The target is a TonB domain protein from Pseudomonas, possibly one domain of a longer chain. Its site is a surface of beta strands and neighbouring loops, offering both nonpolar side chains and exposed backbone.

Target sequence: MNNSPPVYPPAAARRHQEGTTLLRVHVLPSGRTDQVQVLQSSGVPALDEAAQAAVRQWTFIPAKRGDTPVEGWVNVPLAFKLAP

The starting minibinder, 94 residues long: SFREEARISIELNFNYAKVQFTNALRRLKERGEFTEENIERLLAKRKELAMIFLKDALADLEKEEDKAIFIELFEKAYEELKKAFAEIIERFRQ

Here is the predicted structure of the unmutated complex.
């Protein structure tokens, strides 16, 4: 599974804003997602937006009932940290 | 049913955890940092994240009965997740 990390917003990076956005993601049987909610904000709206934008493009491994993929919700924490 | 919803939620979250753990181990090996110390740090991080998932899930539940069901299912699945992590580590040792 090759999911691209979120793009660190340039303004947030310049201001040394860091944090973790906790997303709640609805995963379809296909592994794609159709809903992304912010369960807990990083405290920085730009970081939360970047996290959501990235995860909307991701593919997940769905849960199964027997051999049949089913939909469900997964929690996805995304940390934004700057190199020293 | 709530029990089936809880099982699915836990499975999805642990599927995600296994993928993230695999990617983290791959990164360690690529960087020449595949050491017992770093593996233990990754395992500790996965445990921390699993506990956060549990805490958040329980916070959304009103009925004590539902919380008990979720905890039961979580504990059983977590024992299997630890076994899966051990198997993944062994694959990277090959």
């Amino acid at each position: 599974m090759n999911n691209s990390p979120p793009v660190y917003p340039p303004a947030a990076a310049r201001r040394h804003q860091e944090g973790t956005t906790l997303l709640r993601v609805h995963v379809l049987p296909s592994g794609r997602t159709d809903q992304v909610q912010v369960l807990q904000s990083s405290g920085v709206p730009a970081l939360d937006e970047a996290a959501q934008a990235a995860v909307r493009q991701w593919t997940f491994i769905p849960a199964k009932r027997g051999d049949t993929p089913v939909e469900g919700w997964v929690n996805v924490p995304l940390a934004f940290k700057l190199a020293p | 049913s709530f029990r089936e919803e809880a099982r699915i939620s836990i499975e999805l979250n642990f599927n995600y955890a296994k993928v993230q753990f695999t990617n983290a181990l791959r990164r360690l090996k690529e960087r020449g940092e595949f050491t017992e110390e770093n593996i233990e740090r990754l395992l500790a991080k996965r445990k921390e994240l699993a506990m956060i998932f549990l805490k958040d899930a329980l916070a959304d539940l009103e009925k004590e009965e539902d919380k008990a069901i979720f905890i039961e299912l979580f504990e059983k699945a977590y024992e299997e997740l630890k076994k899966a992590f051990a198997e993944i580590i062994e694959r990277f040792r090959q």

All structures and outcomes here are computed predictions, with no laboratory measurement behind them. Each step mutates the binder's parent sequence, meaning the best design so far, and is compared with it.

## Step 1: Position 7

Binder Arg7, in helix 1, hydrogen-bonds to the backbone of target Lys64. What does p.Arg7Trp do?

It is predicted to diminish binding greatly and is dropped. Tryptophan finds no lasting contact, which suggests that its rigid ring cannot stand in for arginine's long, flexible hydrogen-bond donor.

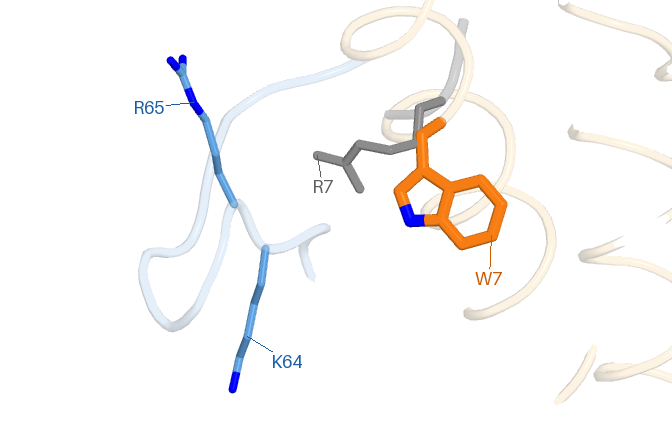
The p.Arg7Trp mutation, with the old side chain in gray, the new one in orange, and target Lys64 and Arg65 in blue. Each close-up shows one of several predicted models, with close polar atoms joined by dashes; the description keeps to bonds found in a majority of the models.

## Step 2: Position 53

How does p.Phe53Val fare, replacing a helix 2 ring that only grazes target Asn75?

It scores below the parent sequence, which stays. Val53 rests against target Pro77, while binder Asn13 loses its bond to the target's Trp73 backbone. The ring may therefore help position neighbouring helix 1.

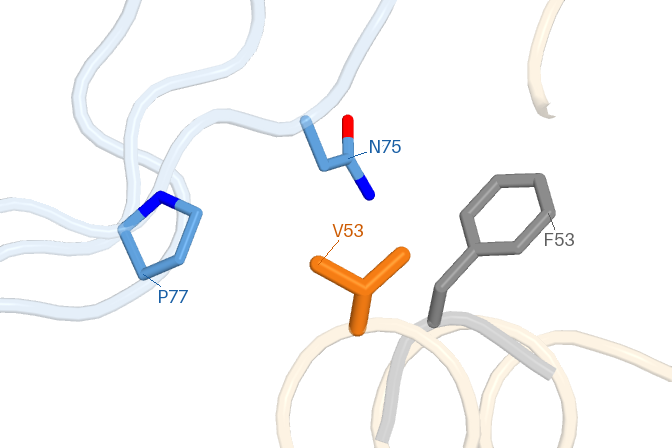
The p.Phe53Val mutation beside target Asn75 and Pro77.

## Step 3: Positions 12, 19 and 49

Binder Leu12 nestles among target Val27, Pro62, Ala63, Gly72 and Trp73; Val19 touches target Ile61; and Leu49, in helix 2, skims target Pro77. What follows from p.Leu12Ile, p.Val19Ile and p.Leu49Phe?

The trio is predicted to bind worse and is discarded. Ile19 and Phe49 meet the same partners, but Ile12 retains only target Val27 and Gly72, and binder Asn15 loses its bonds to target backbone. A looser fit along the loop is plausible, though no single mutation can be blamed.

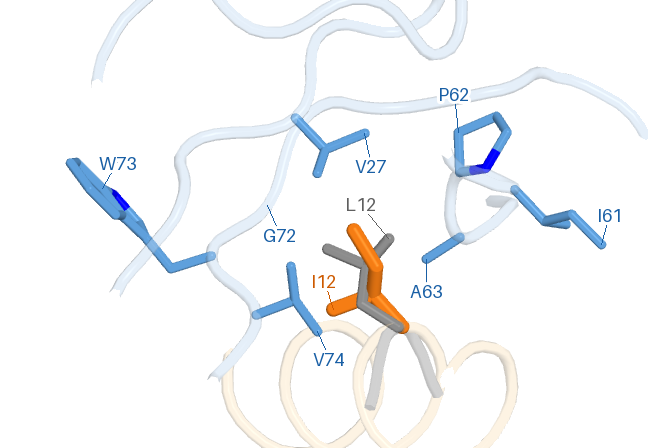
The p.Leu12Ile mutation amid target Val27, Pro62, Ala63, Gly72 and Trp73.

## Step 4: Position 13

Binder Asn13, in helix 1, bonds to the backbone of target Trp73 and Asn75 and touches target Val74. What happens with p.Asn13Phe?

The mutation is predicted to boost binding and joins the parent sequence. Phe13 gives up those bonds and lies against target Pro77, which binder Tyr16 and Leu49 now also engage. Aromatic rings pair well with proline, and this nonpolar contact probably outweighs the lost bonds.

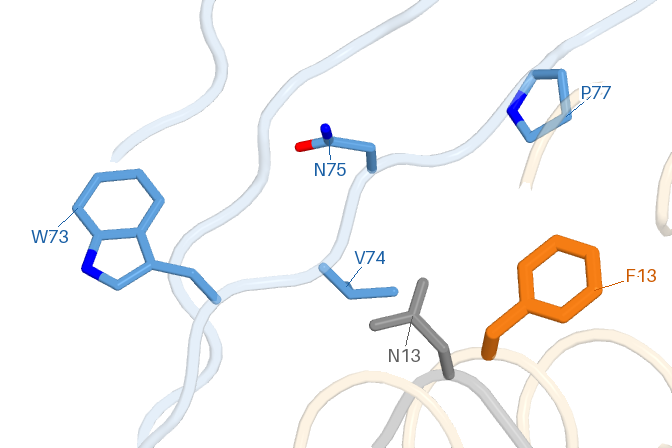
The p.Asn13Phe mutation with target Trp73, Val74, Asn75 and Pro77.

## Step 5: Position 16

A turn further along, binder Tyr16 contacts target Trp58, Phe60 and Val76 and bonds to the target's Pro77 backbone. How does p.Tyr16Leu compare?

Leucine comes out ahead in the prediction and is kept. It holds the same nonpolar partners without the hydrogen bond, and binder Val19 gains contact with target Asn3. This patch may accommodate a smaller side chain more comfortably than tyrosine.

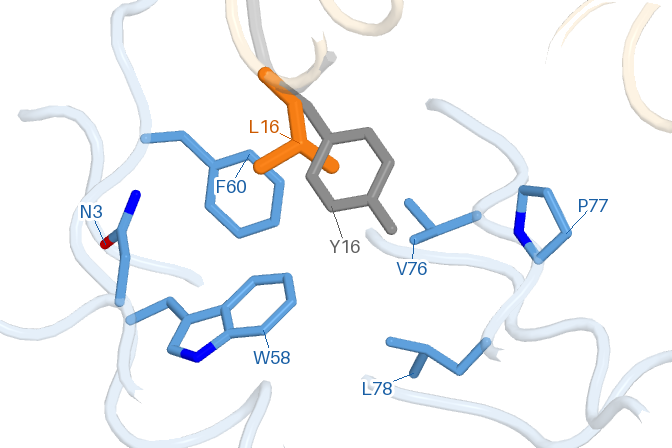
The p.Tyr16Leu mutation facing target Trp58, Phe60, Val76 and Pro77.

## Step 6: Positions 9, 19 and 56

Binder Ser9 bonds to the target's Trp73 backbone, Val19 touches target Asn3 and Ile61, and Asp56, in helix 2, touches target Leu22 and bonds to target Asn75. What do p.Ser9Gln, p.Val19Gln and p.Asp56Ser bring?

This design is predicted to bind better, and all three mutations carry forward. Gln9 lies on target Val74 and bonds to the backbone of target Asn75, a residue that binder Phe53 now leans on. Gln19 keeps target Ile61, and Ser56 preserves aspartate's contacts. The longer reach of Gln9 may help, but its share is not isolated.

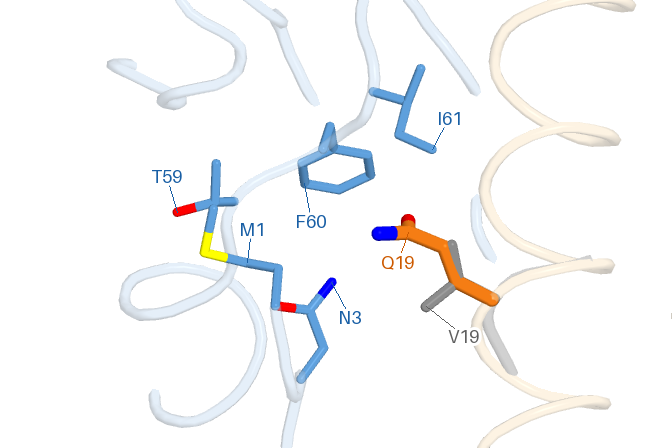
The p.Val19Gln mutation near target Asn3, Thr59 and Ile61.

## Step 7: Position 53

With binder Phe53 now resting on target Asn75, what is the effect of p.Phe53Ser?

Predicted binding diminishes, so phenylalanine stays. Serine hardly reaches Asn75, and binder Gln9 lets go of target Val74 and Asn75. As with valine earlier, removing the ring seems to unsettle helix 1 along the strand.

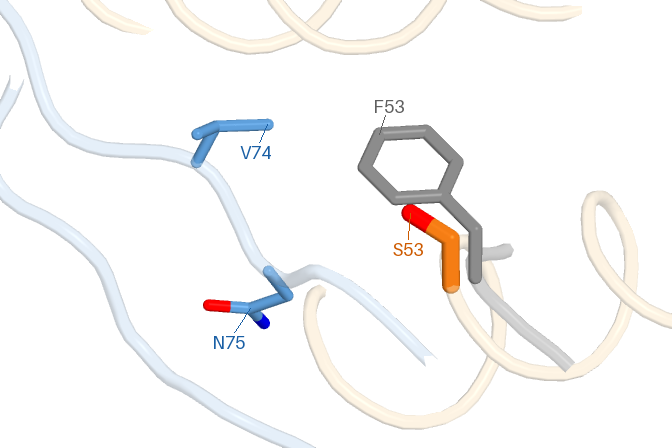
The p.Phe53Ser mutation next to target Val74 and Asn75.

## Step 8: Positions 12, 76 and 84

Binder Leu12 now touches target Val27, Pro62, Ala63, Gly72 and Val74, whereas binder Lys76 and Ala84, in helix 3, have no stable target partner. What comes of p.Leu12Ile, p.Lys76Glu and p.Ala84Ser?

The prediction is about level, and the parent sequence stands. Ile12 keeps all those neighbours except Pro62. The helix 3 replacements remain outside the interface, where they presumably matter little.

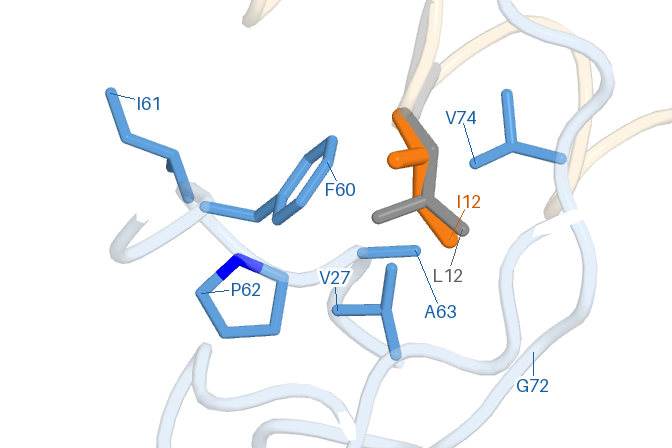
The p.Leu12Ile mutation among target Val27, Pro62, Ala63, Gly72 and Val74.

## Step 9: Position 12

What about p.Leu12Ile alone, in that same pocket between the target's loop and strands?

It too scores about even with the parent sequence and is not adopted. Again only the contact with target Pro62 goes. The pocket apparently accepts either isomer, so step 3's result may reflect its other mutations or its earlier parent sequence.

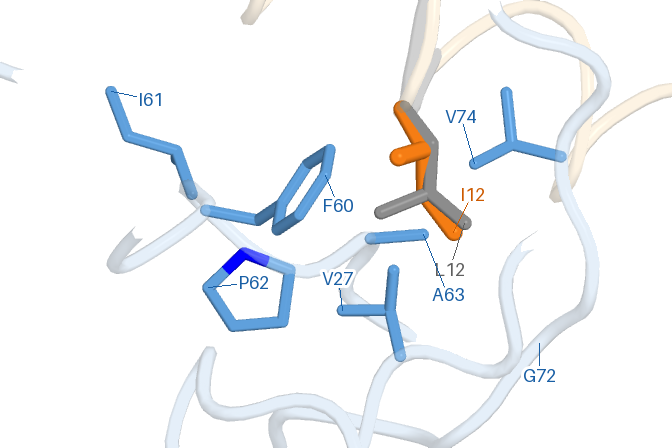
The p.Leu12Ile mutation with target Val27, Pro62, Ala63, Gly72 and Val74.

## Step 10: Position 28

Binder Leu28 belongs to helix 1 but makes no persistent target contact. Does p.Leu28Met matter?

Predicted binding is essentially unchanged, and leucine remains. Methionine does not engage the target either, and probably serves as a similar nonpolar filler.

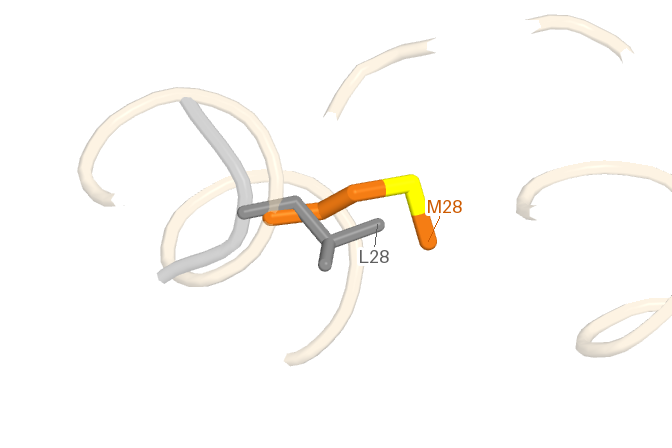
The p.Leu28Met mutation, with no target residue near enough to draw.

## Step 11: Position 64

How does the binder respond to p.Glu64Pro, at a helix 3 glutamate outside the interface?

It comes out roughly tied in the prediction, and the mutation is left behind. Proline also lacks a target partner. It often disrupts helices, but this position appears to tolerate it.

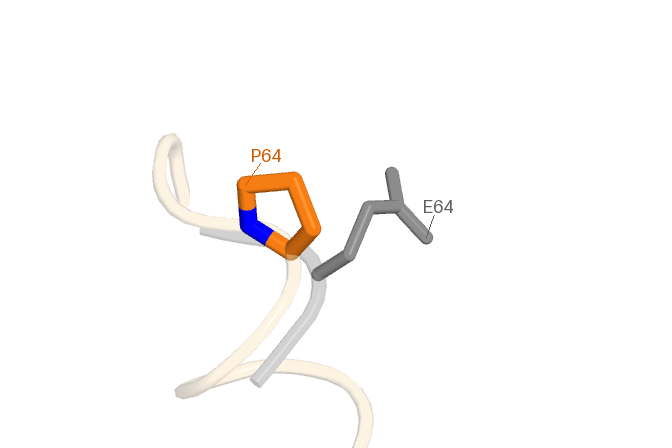
The p.Glu64Pro mutation, too far from the target for its residues to appear.

## Step 12: Position 16

Binder Leu16 sits against target Trp58, Phe60 and Val76. What does p.Leu16Gln change?

The design scores about the same, so leucine is retained. Of those partners Gln16 keeps only Phe60, but binder Gln20 and Arg27 reach target Trp58 and Pro5, respectively, and binder Glu48 forms a salt bridge with target Lys81. These gains may compensate, and being slimmer than tyrosine may matter more here than being nonpolar.

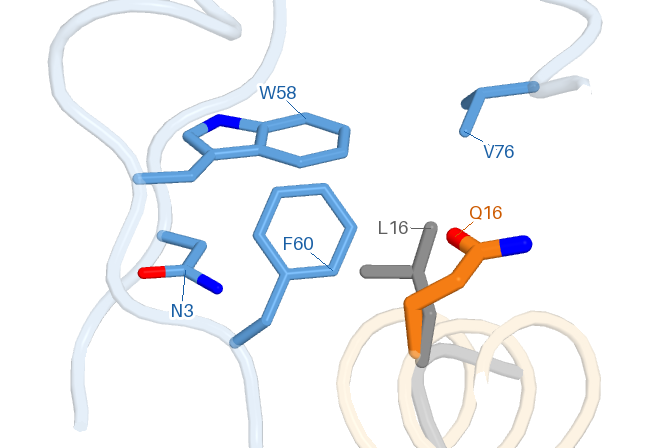
The p.Leu16Gln mutation beside target Trp58, Phe60 and Val76.

## Step 13: Positions 49, 53 and 56

Along binder helix 2, Leu49 touches target Pro77, Phe53 touches target Asn75, and Ser56 bonds to that asparagine while contacting target Leu22. Where do p.Leu49Val, p.Phe53Met and p.Ser56Val lead?

They come out behind in the prediction and are dropped. Val49 scarcely reaches the proline, Met53 has no stable target contact, and Val56 keeps the leucine but lacks a hydroxyl for the bond. Binder Gln9 loses its strand contacts, and Phe13 shifts from target Pro77 to Val74. This fits a supporting role for helix 2, without singling out one mutation.

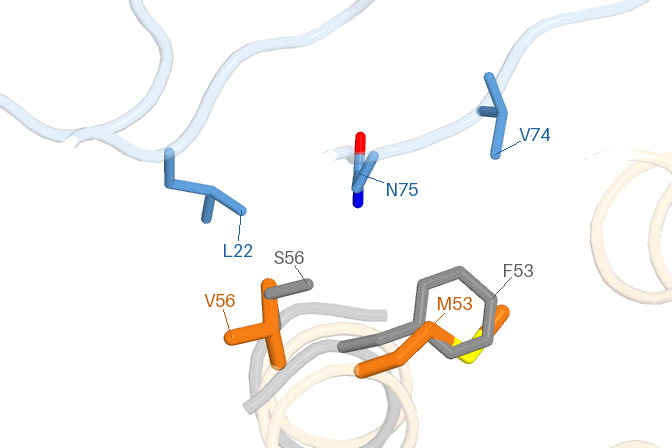
The p.Ser56Val and p.Phe53Met mutations near target Leu22, Val74 and Asn75.

## Step 14: Positions 11, 13 and 49

Binder Glu11 touches target Ala63 and bonds to the target's Lys64 backbone, while binder Phe13 and Leu49 share target Pro77. How do p.Glu11Asn, p.Phe13Val and p.Leu49Val fare?

They score far below the parent sequence, which stays. Asn11 keeps the alanine contact but loses the bond, Val13 meets target Val74 instead of Pro77, and Val49 still touches the proline. Binder Gln9 also leaves the strand. Disturbing loop and strand together could explain the large drop.

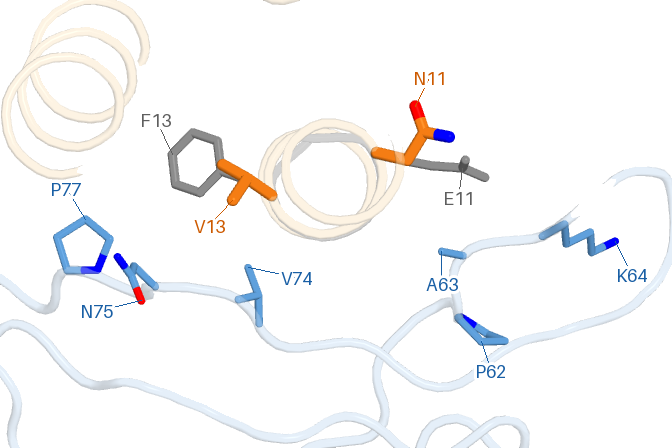
The p.Glu11Asn and p.Phe13Val mutations with target Ala63, Lys64, Val74 and Pro77.

## Step 15: Positions 12, 15 and 20

Binder Leu12 fills its pocket by target Val27, Asn15 touches target Ile61 and bonds to its backbone, and Gln20 brushes target Trp58. What results from p.Leu12Met, p.Asn15Tyr and p.Gln20Leu?

The combination is predicted to bind worse and is set aside. Met12 adds target Trp73 and Leu20 settles on target Trp58, but Tyr15 touches the isoleucine without bonding, and binder Glu11 loses its bond to target Lys64. Extra nonpolar contact seemingly fails to repay the lost hydrogen bonds in this loop.

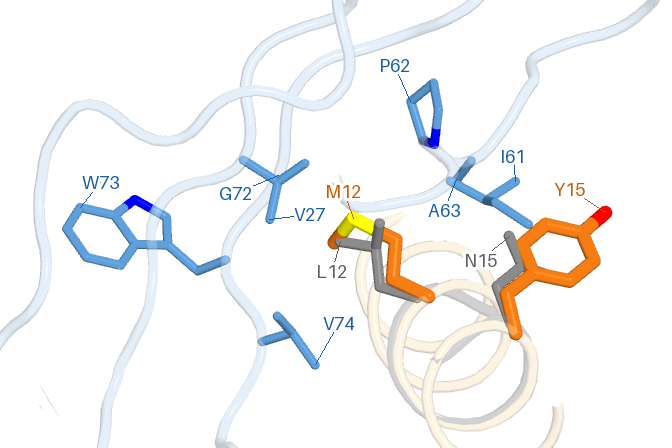
The p.Leu12Met and p.Asn15Tyr mutations by target Val27, Ile61, Pro62 and Trp73.

## Step 16: Positions 7, 9 and 12

Binder Arg7 bonds to the target's Lys64 backbone near like-charged target Arg65, Gln9 holds target Val74 and Asn75, and Leu12 occupies its pocket. What do p.Arg7Asp, p.Gln9Leu and p.Leu12Tyr do?

Together they are predicted to diminish binding sharply, and none is kept. Tyr12 adds bonds to the backbone of target Ala63 and Val70, but Asp7 has no lasting partner despite its opposite charge to Arg65, and Leu9 merely touches target Trp73. Binder Phe13 and Phe53 also lose their packing against the strand. These combined losses probably outweigh tyrosine's gains.

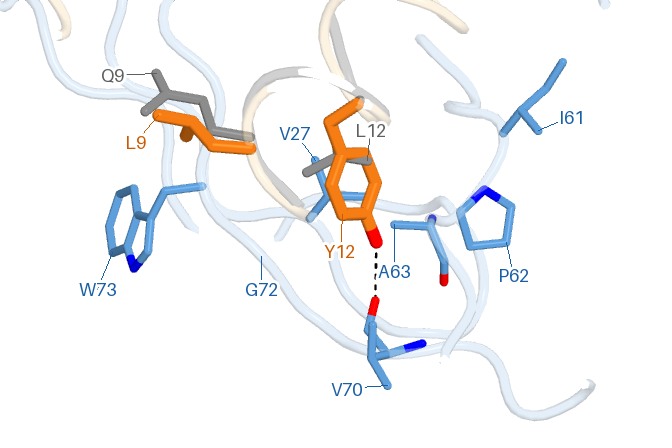
The p.Leu12Tyr and p.Gln9Leu mutations amid target Val27, Ala63, Val70 and Trp73.

## Step 17: Positions 11, 27 and 52

Binder Glu11 engages target Ala63 and Lys64, Arg27 grazes target Pro5, and Ile52, in helix 2, rests on target Pro77. How do p.Glu11Gln, p.Arg27Lys and p.Ile52Phe compare?

The variant scores below the parent sequence and is discarded. Gln11 and Lys27 preserve the old contacts. Phe52 extends to target Thr20 and Leu22, while binder Ser56 loses target Leu22 and Asn75. The ring may crowd serine out, although the charge lost at position 11 could also contribute.

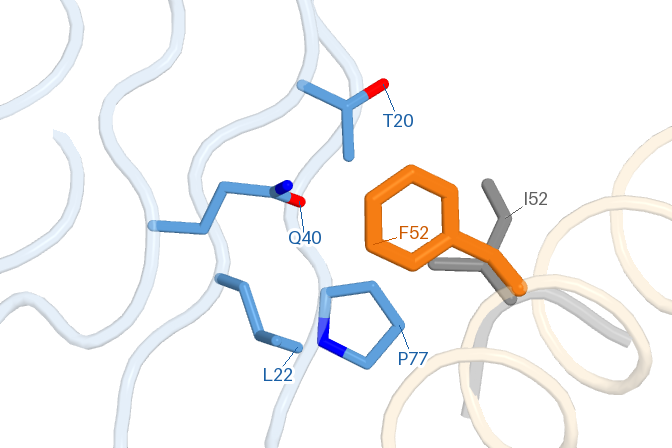
The p.Ile52Phe mutation near target Thr20, Leu22 and Pro77.

## Step 18: Position 15

Binder Asn15 lies against target Ile61 and bonds to its backbone. What does p.Asn15Ala show?

The prediction barely moves, and asparagine stays. Alanine keeps the contact without the bond, so that bond appears dispensable and is unlikely to explain step 15 by itself.

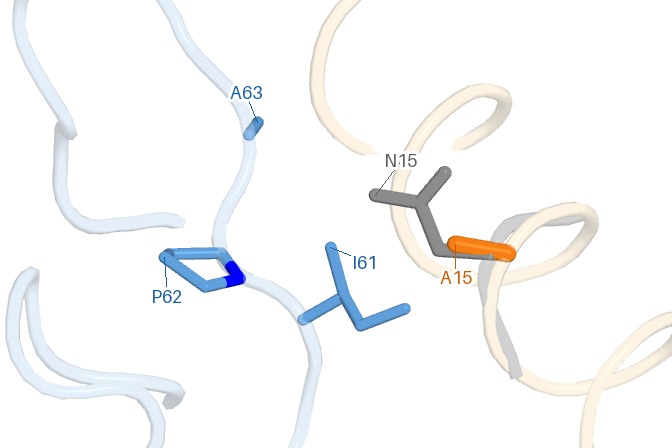
The p.Asn15Ala mutation beside target Ile61, Pro62 and Ala63.

## The resulting design

Which design leads overall?

The parent sequence from step 6 is predicted to bind far better than the start, and its interface is modelled with confidence. It carries p.Ser9Gln, p.Asn13Phe, p.Tyr16Leu, p.Val19Gln and p.Asp56Ser.

Its sequence: SFREEARIQIELFFNLAKQQFTNALRRLKERGEFTEENIERLLAKRKELAMIFLKSALADLEKEEDKAIFIELFEKAYEELKKAFAEIIERFRQ

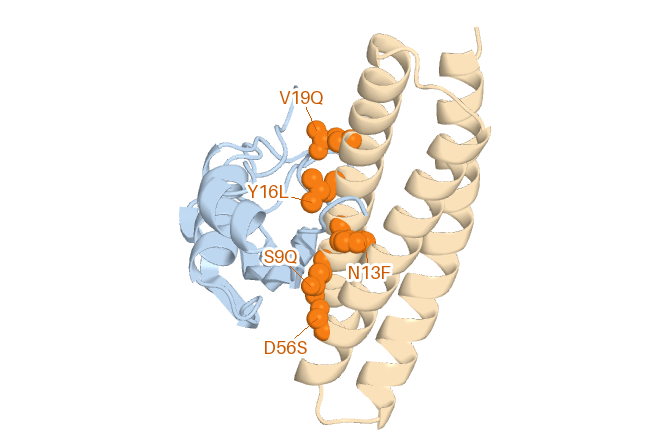
The whole complex, with the target in pale blue, the binder in pale orange, and side chains that differ from the start as orange spheres.

## The target's preferences

What does this target want from a binder?

The predictions favor a helix 1 that combines nonpolar packing with bonds to exposed target backbone. They favor an aromatic ring at binder position 13 against target Pro77, leucine or isoleucine at 12, and something slimmer than tyrosine at 16, where leucine and glutamine fare alike. Binder Arg7 and Glu11 reach the target's Lys64 backbone and Gln9 reaches that of Asn75, suggesting long polar side chains there, though only position 7 is tested alone. Binder positions 15 and 19 cover target Ile61, and alanine suffices at 15.

On helix 2, the predictions favor phenylalanine at 53 and, on evidence from grouped mutations only, Leu49 and Ile52 around target Pro77, with a small hydrogen-bonding residue at 56. They argue against tryptophan at 7, small replacements for Phe53, and added bulk that gains contacts while displacing those of its neighbours.